# Reading a minibinder's interface with a bacterial regulator

The target is a predicted transcriptional regulator from Gammaproteobacteria.

Target sequence, possibly one domain of the protein: MAINLSMKTKSELTPWEREYYLQQCVQELLQGQTSEGAILARLRKQILGMSQTDYATLVGLSRRTLSDIENDTGDQSLSVLNAAFKPFGLRMGLLPTHGHVLAGAIKALPEQDTTRAVNYFRR

Starting minibinder sequence: PSEDEELEKRSEKFDADLAYNFAETVFEQLGIDDEDFLEMILQYSTAEQVVRAVDAYAKRTGNEELMAHVKILYKAFGIKEN

Predicted starting complex, target first:
């Protein structure tokens, strides 16, 4: 099912369209087509329609720190970066720099119980 | 159930999970250690159910800082505040 998000405001998106958009952002990141900061800004704007100030308040950061993260500037700790991405179910982690290693690792993953908050976020 | 009905149920869960993630993040930020409450709202099917439950929690506990965060959540999910 194809989604054209360029023609919708945040209030017009269904939850399924938001989920699909998140999946597309992660795919672009894994393909090296975007940065972590860029996808955070896109997720905040497109999925939530939320200002930097409001988002920063919810995740316990200053607006300046959030802006630095979204612009791929500054020198943020892993805990700060993880706080910024946590609402979207994302965290910072190591990825292979070579595509064939990444692809092989992903292909080998077993299907997992995705009882969302208990197993995934308690790491 | 039709494909459209399954997509709607799945799509509501995404927003419920998103609202849950915010609630968990806000609780962590504010130092609120109530795993029983978070486990309860994890079971909810819609973002509105989650946000209204957090609102009730904030009012019940008199936590003014959490109340301010809840107002942002109402706005973020387009839920009309009572």
């Amino acid at each position: 099912m194809a989604i054209n998000l360029s023609m919708k405001t945040k209030s017009e998106l269904t939850p399924w369209e938001r989920e699909y958009y998140l999946q597309q952002c992660v795919q672009e990141l894994l393909q090296g087509q975007t940065s972590e900061g860029a996808i955070l800004a896109r997720l905040r704007k497109q999925i939530l329609g939320m200002s930097q100030t409001d988002y920063a308040t919810l995740v316990g950061l200053s607006r300046r720190t959030l802006s630095d993260i979204e612009n791929d500037t500054g020198d943020q700790s892993l805990s700060v970066l993880n706080a910024a991405f946590k609402p979207f179910g994302l965290r910072m982690g190591l990825l292979p720099t070579h595509g064939h290693v990444l692809a092989g690792a992903i292909k080998a993953l077993p299907e997992q119980d995705t009882t969302r908050a208990v197993n995934y976020f308690r790491r | 159930p039709s494909e459209d009905e399954e997509l709607e149920k799945r799509s509501e869960k995404f927003d419920a999970d998103l609202a849950y993630n915010f609630a968990e993040t806000v609780f962590e930020q504010l130092g609120i250690d109530d795993e029983d409450f978070l486990e309860m709202i994890l079971q909810y099917s819609t973002a509105e159910q989650v946000v209204r439950a957090v609102d009730a929690y904030a009012k019940r506990t008199g936590n003014e800082e959490l109340m301010a965060h809840v107002k942002i959540l109402y706005k973020a999910f387009g839920i009309k505040e009572n």

Every structure and binding change described here was computed, and none was measured.

## The middle of the binder's first helix

The first design made the change p.Leu18Val in the binder's first helix, where leucine had rested against the target's Phe88. What came of it was an improvement in predicted binding, and this design became the running best.

Val18 only grazed the target's Leu48 and Pro87, but other binder residues gained partners: Lys13, Phe14 and Phe22 reached the target's Ala117, Ile47 and Met50, respectively. The shorter side chain may have let the surrounding helix settle more snugly.

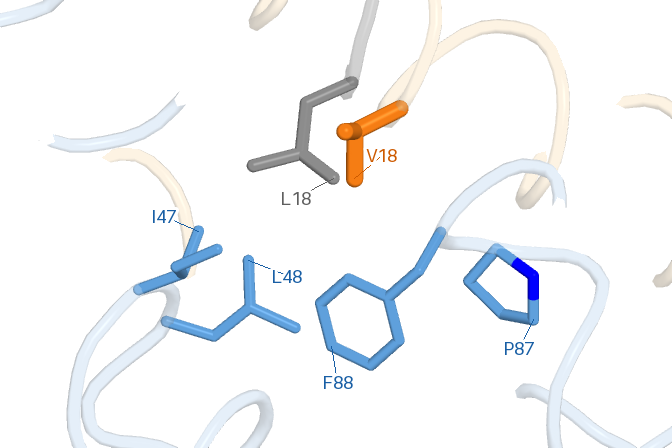
The change p.Leu18Val, with the old side chain in gray, the new one in orange and the target's Ile47, Leu48, Pro87 and Phe88 in blue. Throughout, dashed lines are the polar contacts of just the one model drawn; only those that persist from model to model count as bonds in the text.

Next came p.Glu24Ser/p.Glu39Lys. Glu24, in the binder's first helix, had formed a salt bridge with the target's Lys86, while Glu39, in its second, had no lasting contact. As for the consequences, predicted binding roughly held, and neither change was kept.

Ser24 hydrogen-bonded to the same lysine, perhaps making up for part of the lost charge pair. The binder's Lys39 found no partner, and its Lys13 left the target's Ala117.

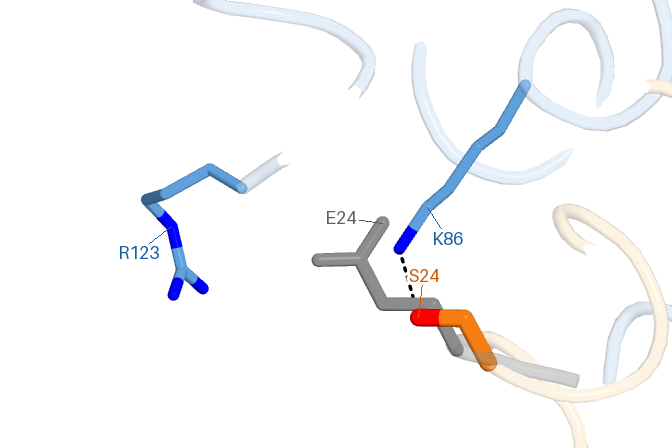
The change p.Glu24Ser, with the target's Lys86 and Arg123.

The change p.Thr25Met replaced a first-helix threonine that touched the target's Val59. Put simply, it made the modelled binder stick more tightly, and Met25 joined Val18 in the running best.

Methionine kept the target's Val59 and also reached its Ala83, Lys86 and Pro87. A long, flexible, nonpolar side chain probably covered this patch better than short threonine could. The binder's Val18 and Phe22 also settled against the target's Pro87 and Val59, respectively, although the binder's Gln29 lost a hydrogen bond to the target's Thr57 backbone.

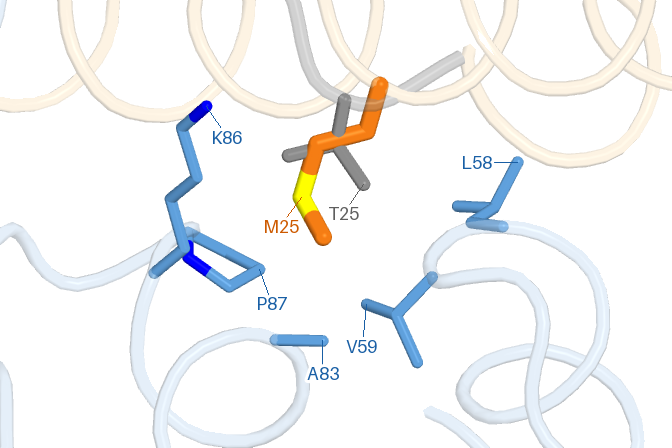
The change p.Thr25Met, with the target's Leu58, Val59, Ala83, Lys86 and Pro87.

## Toward the two ends of the target chain

In the binder's second helix, p.Leu42Ala trimmed a leucine that lay against the target's Arg122. Once it was introduced, the computed interaction persisted almost unaltered, and the running best kept its leucine.

Ala42 had no consistent contact with the target, which suggests that touching this arginine had contributed little.

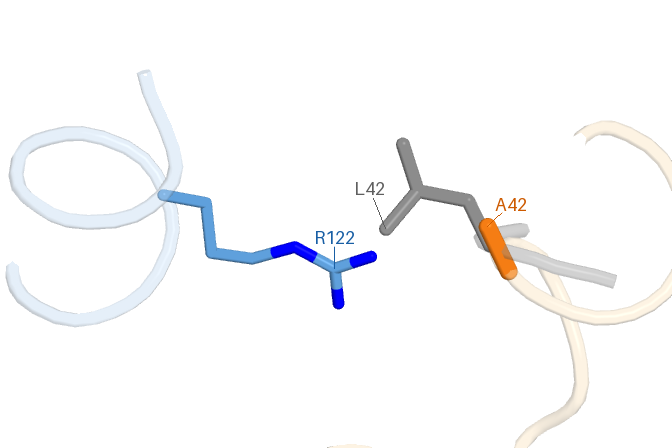
The change p.Leu42Ala, with the target's Arg122.

The pair p.Ser11Val/p.Phe14Tyr altered the early part of the binder's first helix. Ser11 had touched the target's Pro15 and Trp16, and Phe14 had spread across the target's Arg18, Glu19, Leu22 and Ile47. Together the changes gave a decline in predicted binding and were dropped.

Val11 retained only the tryptophan, and Tyr14 only the leucine, while adding a hydrogen bond to the target's Phe88 backbone. The backbone of the binder's Ala76 also lost a hydrogen bond to the target's Lys10. The new polar contact may not have repaid the lost packing, but either change could have been responsible.

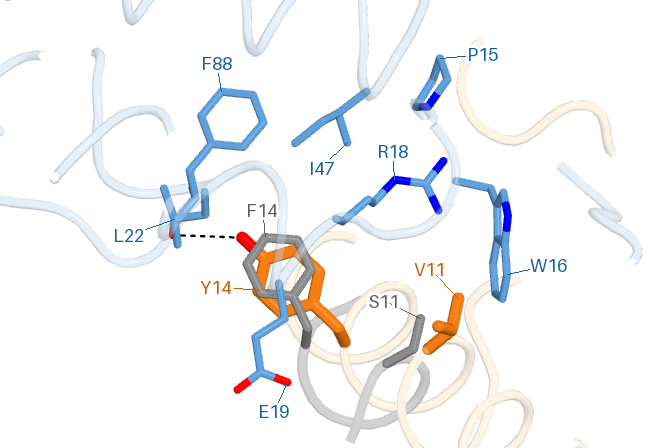
The changes p.Ser11Val/p.Phe14Tyr, with the target's Pro15, Trp16, Arg18, Glu19, Leu22, Ile47 and Phe88.

In a binder loop, p.Gly78Glu replaced a glycine that just brushed the target's Lys10. The consequence for modelled binding was negligible, and the glycine stayed.

Glu78 did form a salt bridge with that lysine. Charged groups must shed some water to pair up, a cost that may have cancelled the attraction.

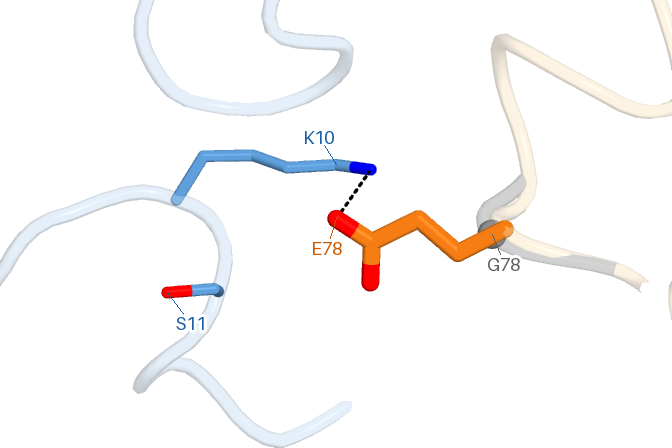
The change p.Gly78Glu, with the target's Lys10 and Ser11.

With p.Leu42Asp, a negative charge replaced the binder leucine that leaned on the target's Arg122. In short, the binder was predicted to stick much as before, and the change was set aside.

Despite its complementary charge, Asp42 made no stable contact. As with alanine, giving up the leucine seemed to cost little.

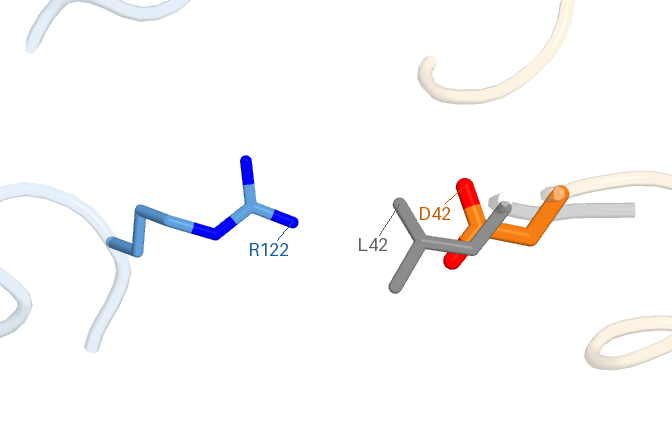
The change p.Leu42Asp, with the target's Arg122.

## Along the binder's first helix

The design p.Asp15Leu/p.Met25Gln changed the binder's Asp15, which formed a salt bridge with the target's Arg18, and its Met25, which covered the target's Val59, Ala83, Lys86 and Pro87. Once both were in place, the predicted interaction weakened, so the running best stood.

Leu15 lay against the arginine without a charge pair. Gln25 kept the lysine and proline and hydrogen-bonded to the alanine's backbone, but lost the valine. The binder's Gln29 regained its bond to the target's Thr57 backbone. A polar amide may suit that largely nonpolar patch less well than methionine, although this design could not separate the two changes.

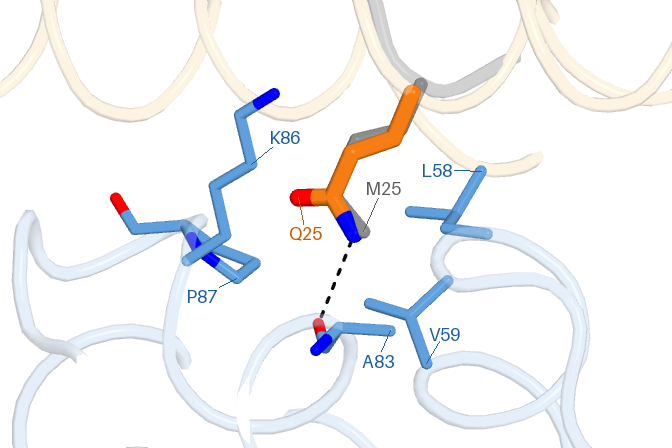
The change p.Met25Gln, with the target's Leu58, Val59, Ala83, Lys86 and Pro87.

The design p.Ser11Gly/p.Asp15Leu again replaced the aspartate paired with the target's Arg18, this time along with the serine beside the target's Pro15 and Trp16. The result was an improvement in computed binding, and both changes entered the running best.

Gly11 made only faint contact, while Leu15 nestled against the target's Pro15 and Arg18. The binder's Glu8 now hydrogen-bonded to the target's Thr14 and Trp16 backbone, and also rested on that tryptophan. Removing a side chain may have let the helix approach more closely. Since Leu15 had also appeared in a losing pair, its own contribution remained uncertain.

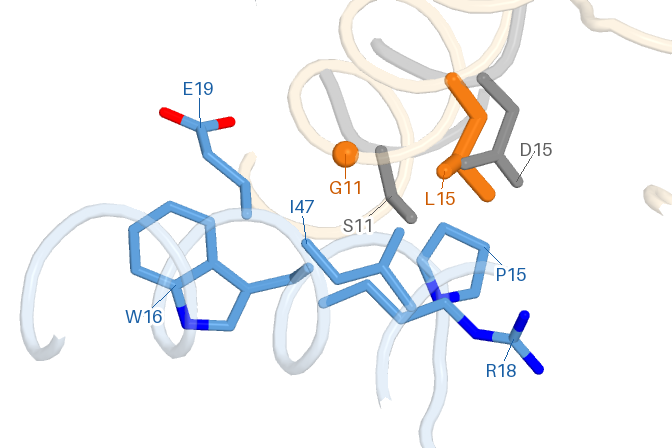
The changes p.Ser11Gly/p.Asp15Leu, with the target's Pro15, Trp16, Arg18, Glu19 and Ile47.

Then p.Glu8Ile/p.Gly11Phe exchanged the glutamate bonded to the target's Thr14 and Trp16, and the glycine that skimmed the target's Pro15, Trp16 and Glu19. The consequence was that predicted binding worsened, and neither change was carried forward.

Ile8 touched the target's Pro15 but could not make glutamate's hydrogen bonds. Phe11 reached the target's Arg18, Glu19 and Ile47, while the binder's Arg10, Glu12 and Phe14 lost contact with the target's Trp16, Pro15 and Arg18, respectively. The bulky ring may have won its contacts by displacing its neighbors, though the missing hydrogen bonds could matter as much.

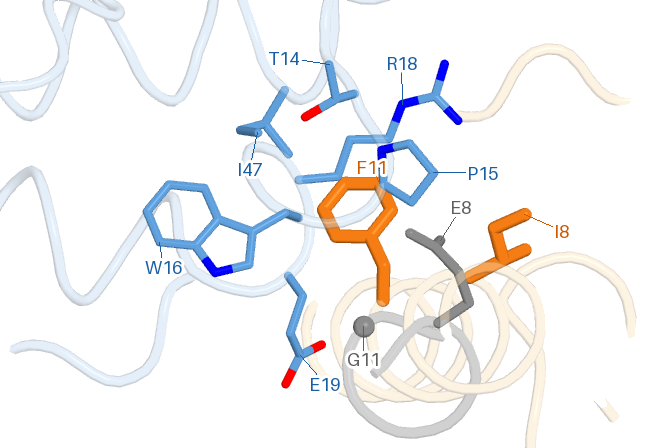
The changes p.Glu8Ile/p.Gly11Phe, with the target's Thr14, Pro15, Trp16, Arg18, Glu19 and Ile47.

## Around the target's Leu58 and Pro87

The change p.Phe22Tyr added a hydroxyl to a first-helix ring surrounded by the target's Leu48, Met50, Tyr55, Leu58, Val59 and Pro87. Put simply, the binder was predicted to stick far less tightly, and phenylalanine was retained.

Tyr22 lost the target's Met50 and Val59. The binder's Val26 also parted from the target's Leu58, and the binder's Glu8 from the target's Trp16. This hydrophobic pocket probably offered the hydroxyl neither room nor a partner, disturbing the fit along the helix.

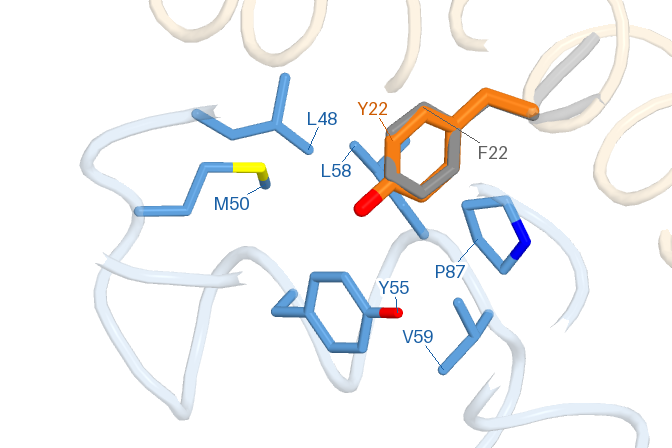
The change p.Phe22Tyr, with the target's Leu48, Met50, Tyr55, Leu58, Val59 and Pro87.

In the binder's fourth helix, p.His69Arg replaced a histidine touching the target's Leu58. With arginine in place, the modelled interaction remained about as strong, and the running best was unchanged.

Arg69 touched the target's Thr57 as well as its Leu58, but the extra reach apparently added little.

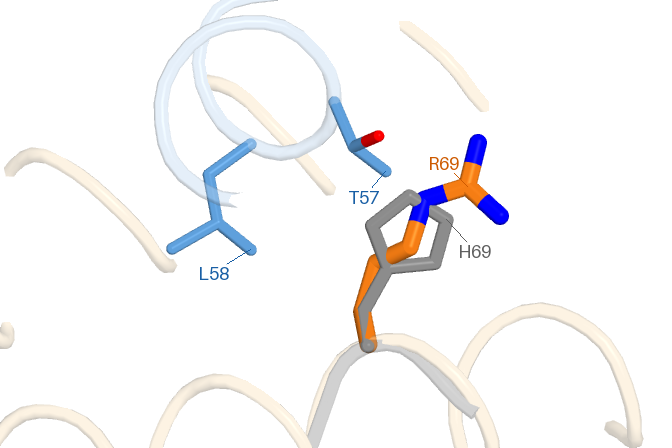
The change p.His69Arg, with the target's Thr57 and Leu58.

Back in the first helix, p.Asn21Phe removed an asparagine that hydrogen-bonded to the backbone of the target's Lys86 and Pro87 and sat against the proline. The swap brought no real shift in predicted binding and was not kept.

Phe21 lay over both residues, and the binder's Val18 picked up the target's Leu48. Added nonpolar contact may have roughly balanced the lost hydrogen bonds.

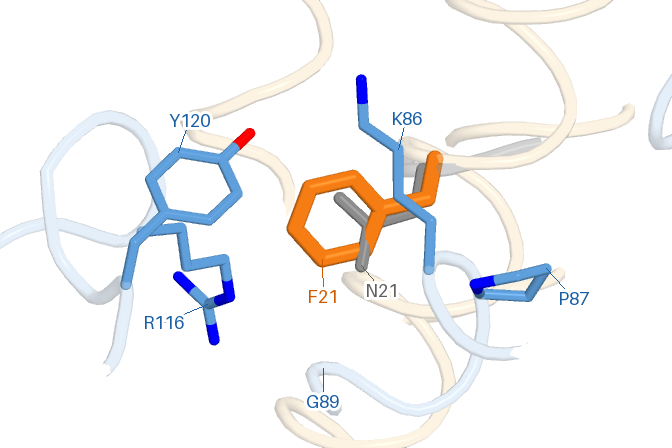
The change p.Asn21Phe, with the target's Lys86, Pro87, Gly89, Arg116 and Tyr120.

The design p.Gln29Arg/p.Leu42Ala spanned the binder's first and second helices. Gln29 had hydrogen-bonded to the target's Leu58 backbone and touched its Gly60, while the binder's Leu42 by now scarcely reached the target's Arg122. Here computed binding held about level, and neither change was adopted.

Arg29 preserved glutamine's contacts and added a hydrogen bond to the target's Thr57 backbone, while Ala42 again had no partner. Arginine seemed to do much the same job as glutamine.

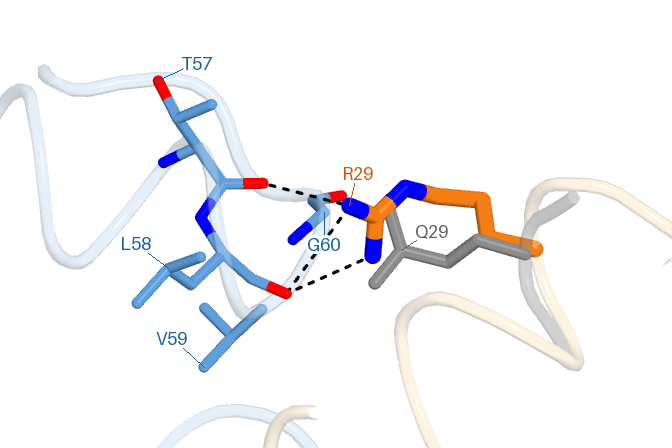
The change p.Gln29Arg, with the target's Thr57, Leu58, Val59 and Gly60.

With p.Glu24Phe, a ring replaced the first-helix glutamate salt-bridged to the target's Lys86. In plain terms, the binder was expected to stick about as before, and the glutamate stayed.

Phe24 rested against the lysine, whose side chain offers a nonpolar stalk as well as a charged tip. That dual character may explain why glutamate, serine and phenylalanine all served.

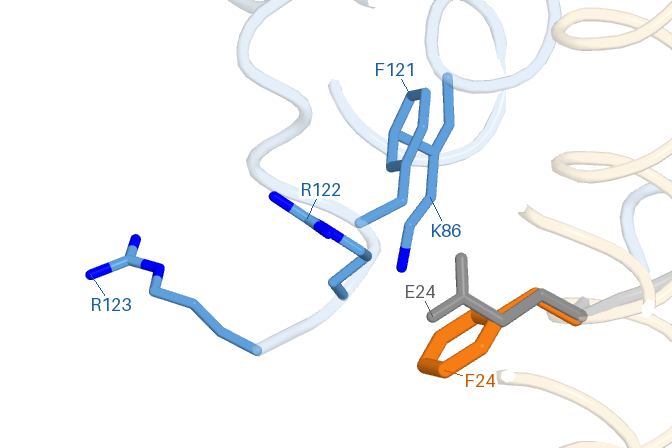
The change p.Glu24Phe, with the target's Lys86, Phe121, Arg122 and Arg123.

The change p.Asn21Trp revisited the binder asparagine bonded to the backbone of the target's Lys86 and Pro87. Once tryptophan was introduced, the predicted interaction was essentially unaltered, and the running best kept asparagine.

Trp21 covered both residues and extended to the target's Phe121. As with phenylalanine, exchanging hydrogen bonds for packing appeared to be an even trade.

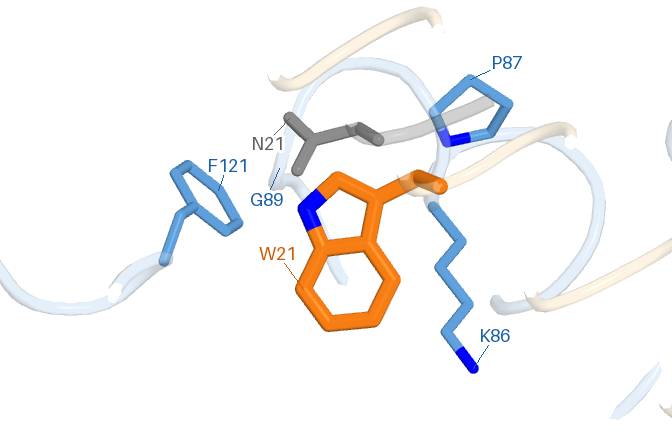
The change p.Asn21Trp, with the target's Lys86, Pro87, Gly89 and Phe121.

## Beside the target's Arg18 and Glu19

The pair p.Arg10Asn/p.Leu15His changed the binder's first helix. Arg10 had lain along the target's Trp16 and Glu19, forming a salt bridge with the latter, and Leu15 had touched the target's Pro15 and Arg18. What followed was a large decline in predicted binding, and both changes were discarded.

Asn10 hardly reached the glutamate, and His15 hydrogen-bonded to the target's Arg18 but lost the proline. The binder's Glu8 also let go of the target's Thr14 and Trp16. Losing charge pairing and nonpolar contact together probably loosened this end of the helix, though neither change was tested alone.

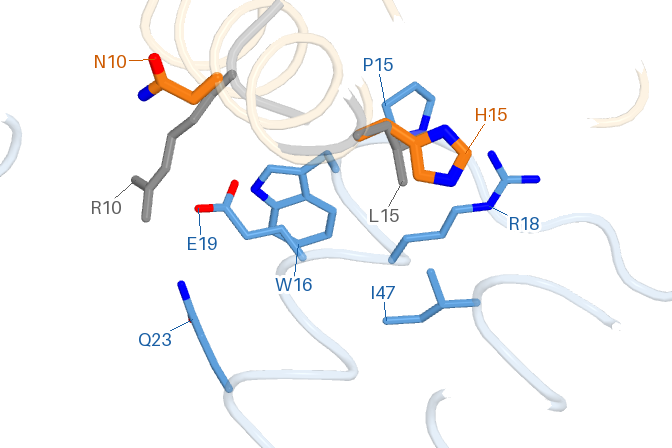
The changes p.Arg10Asn/p.Leu15His, with the target's Pro15, Trp16, Arg18, Glu19, Gln23 and Ile47.

## The whole interface

The best design overall carried p.Ser11Gly/p.Asp15Leu/p.Leu18Val/p.Thr25Met. It was predicted to bind far better than the start, with a confidently modelled interface.

Its sequence: PSEDEELEKRGEKFLADVAYNFAEMVFEQLGIDDEDFLEMILQYSTAEQVVRAVDAYAKRTGNEELMAHVKILYKAFGIKEN

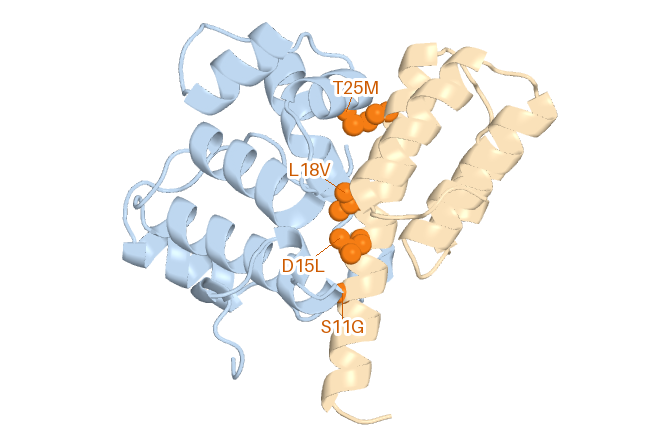
The whole final complex, with the target in pale blue, the binder in pale orange and side chains that differ from the start as orange spheres.

Against this target, the predictions favor a closely fitting first helix with a largely nonpolar face. At its center, the binder's Phe22 fills the pocket lined by the target's Leu48, Met50, Tyr55, Leu58, Val59 and Pro87. It is best flanked by compact valine at binder position 18 and long, nonpolar methionine at 25. The binder's Val26, Ile72 and Leu73 add cover for the target's Leu58, though they were never varied.

Facing the target's Thr14 to Glu19, the favored binder combination is hydrogen-bonding Glu8, positively charged Arg10, tiny Gly11 and hydrophobic Phe14 and Leu15, all judged from paired changes. Binder positions 21, 24, 29, 39, 42, 69 and 78 tolerated the alternatives tried, and new contacts there brought no clear predicted gain.

Above all, the predictions argue against adding a hydroxyl to the binder's Phe22. With less certainty about the individual causes, they also disfavor bulk at binder position 11, tyrosine at 14, histidine at 15, a polar side chain at 25, and giving up the polar contacts of Glu8 and Arg10.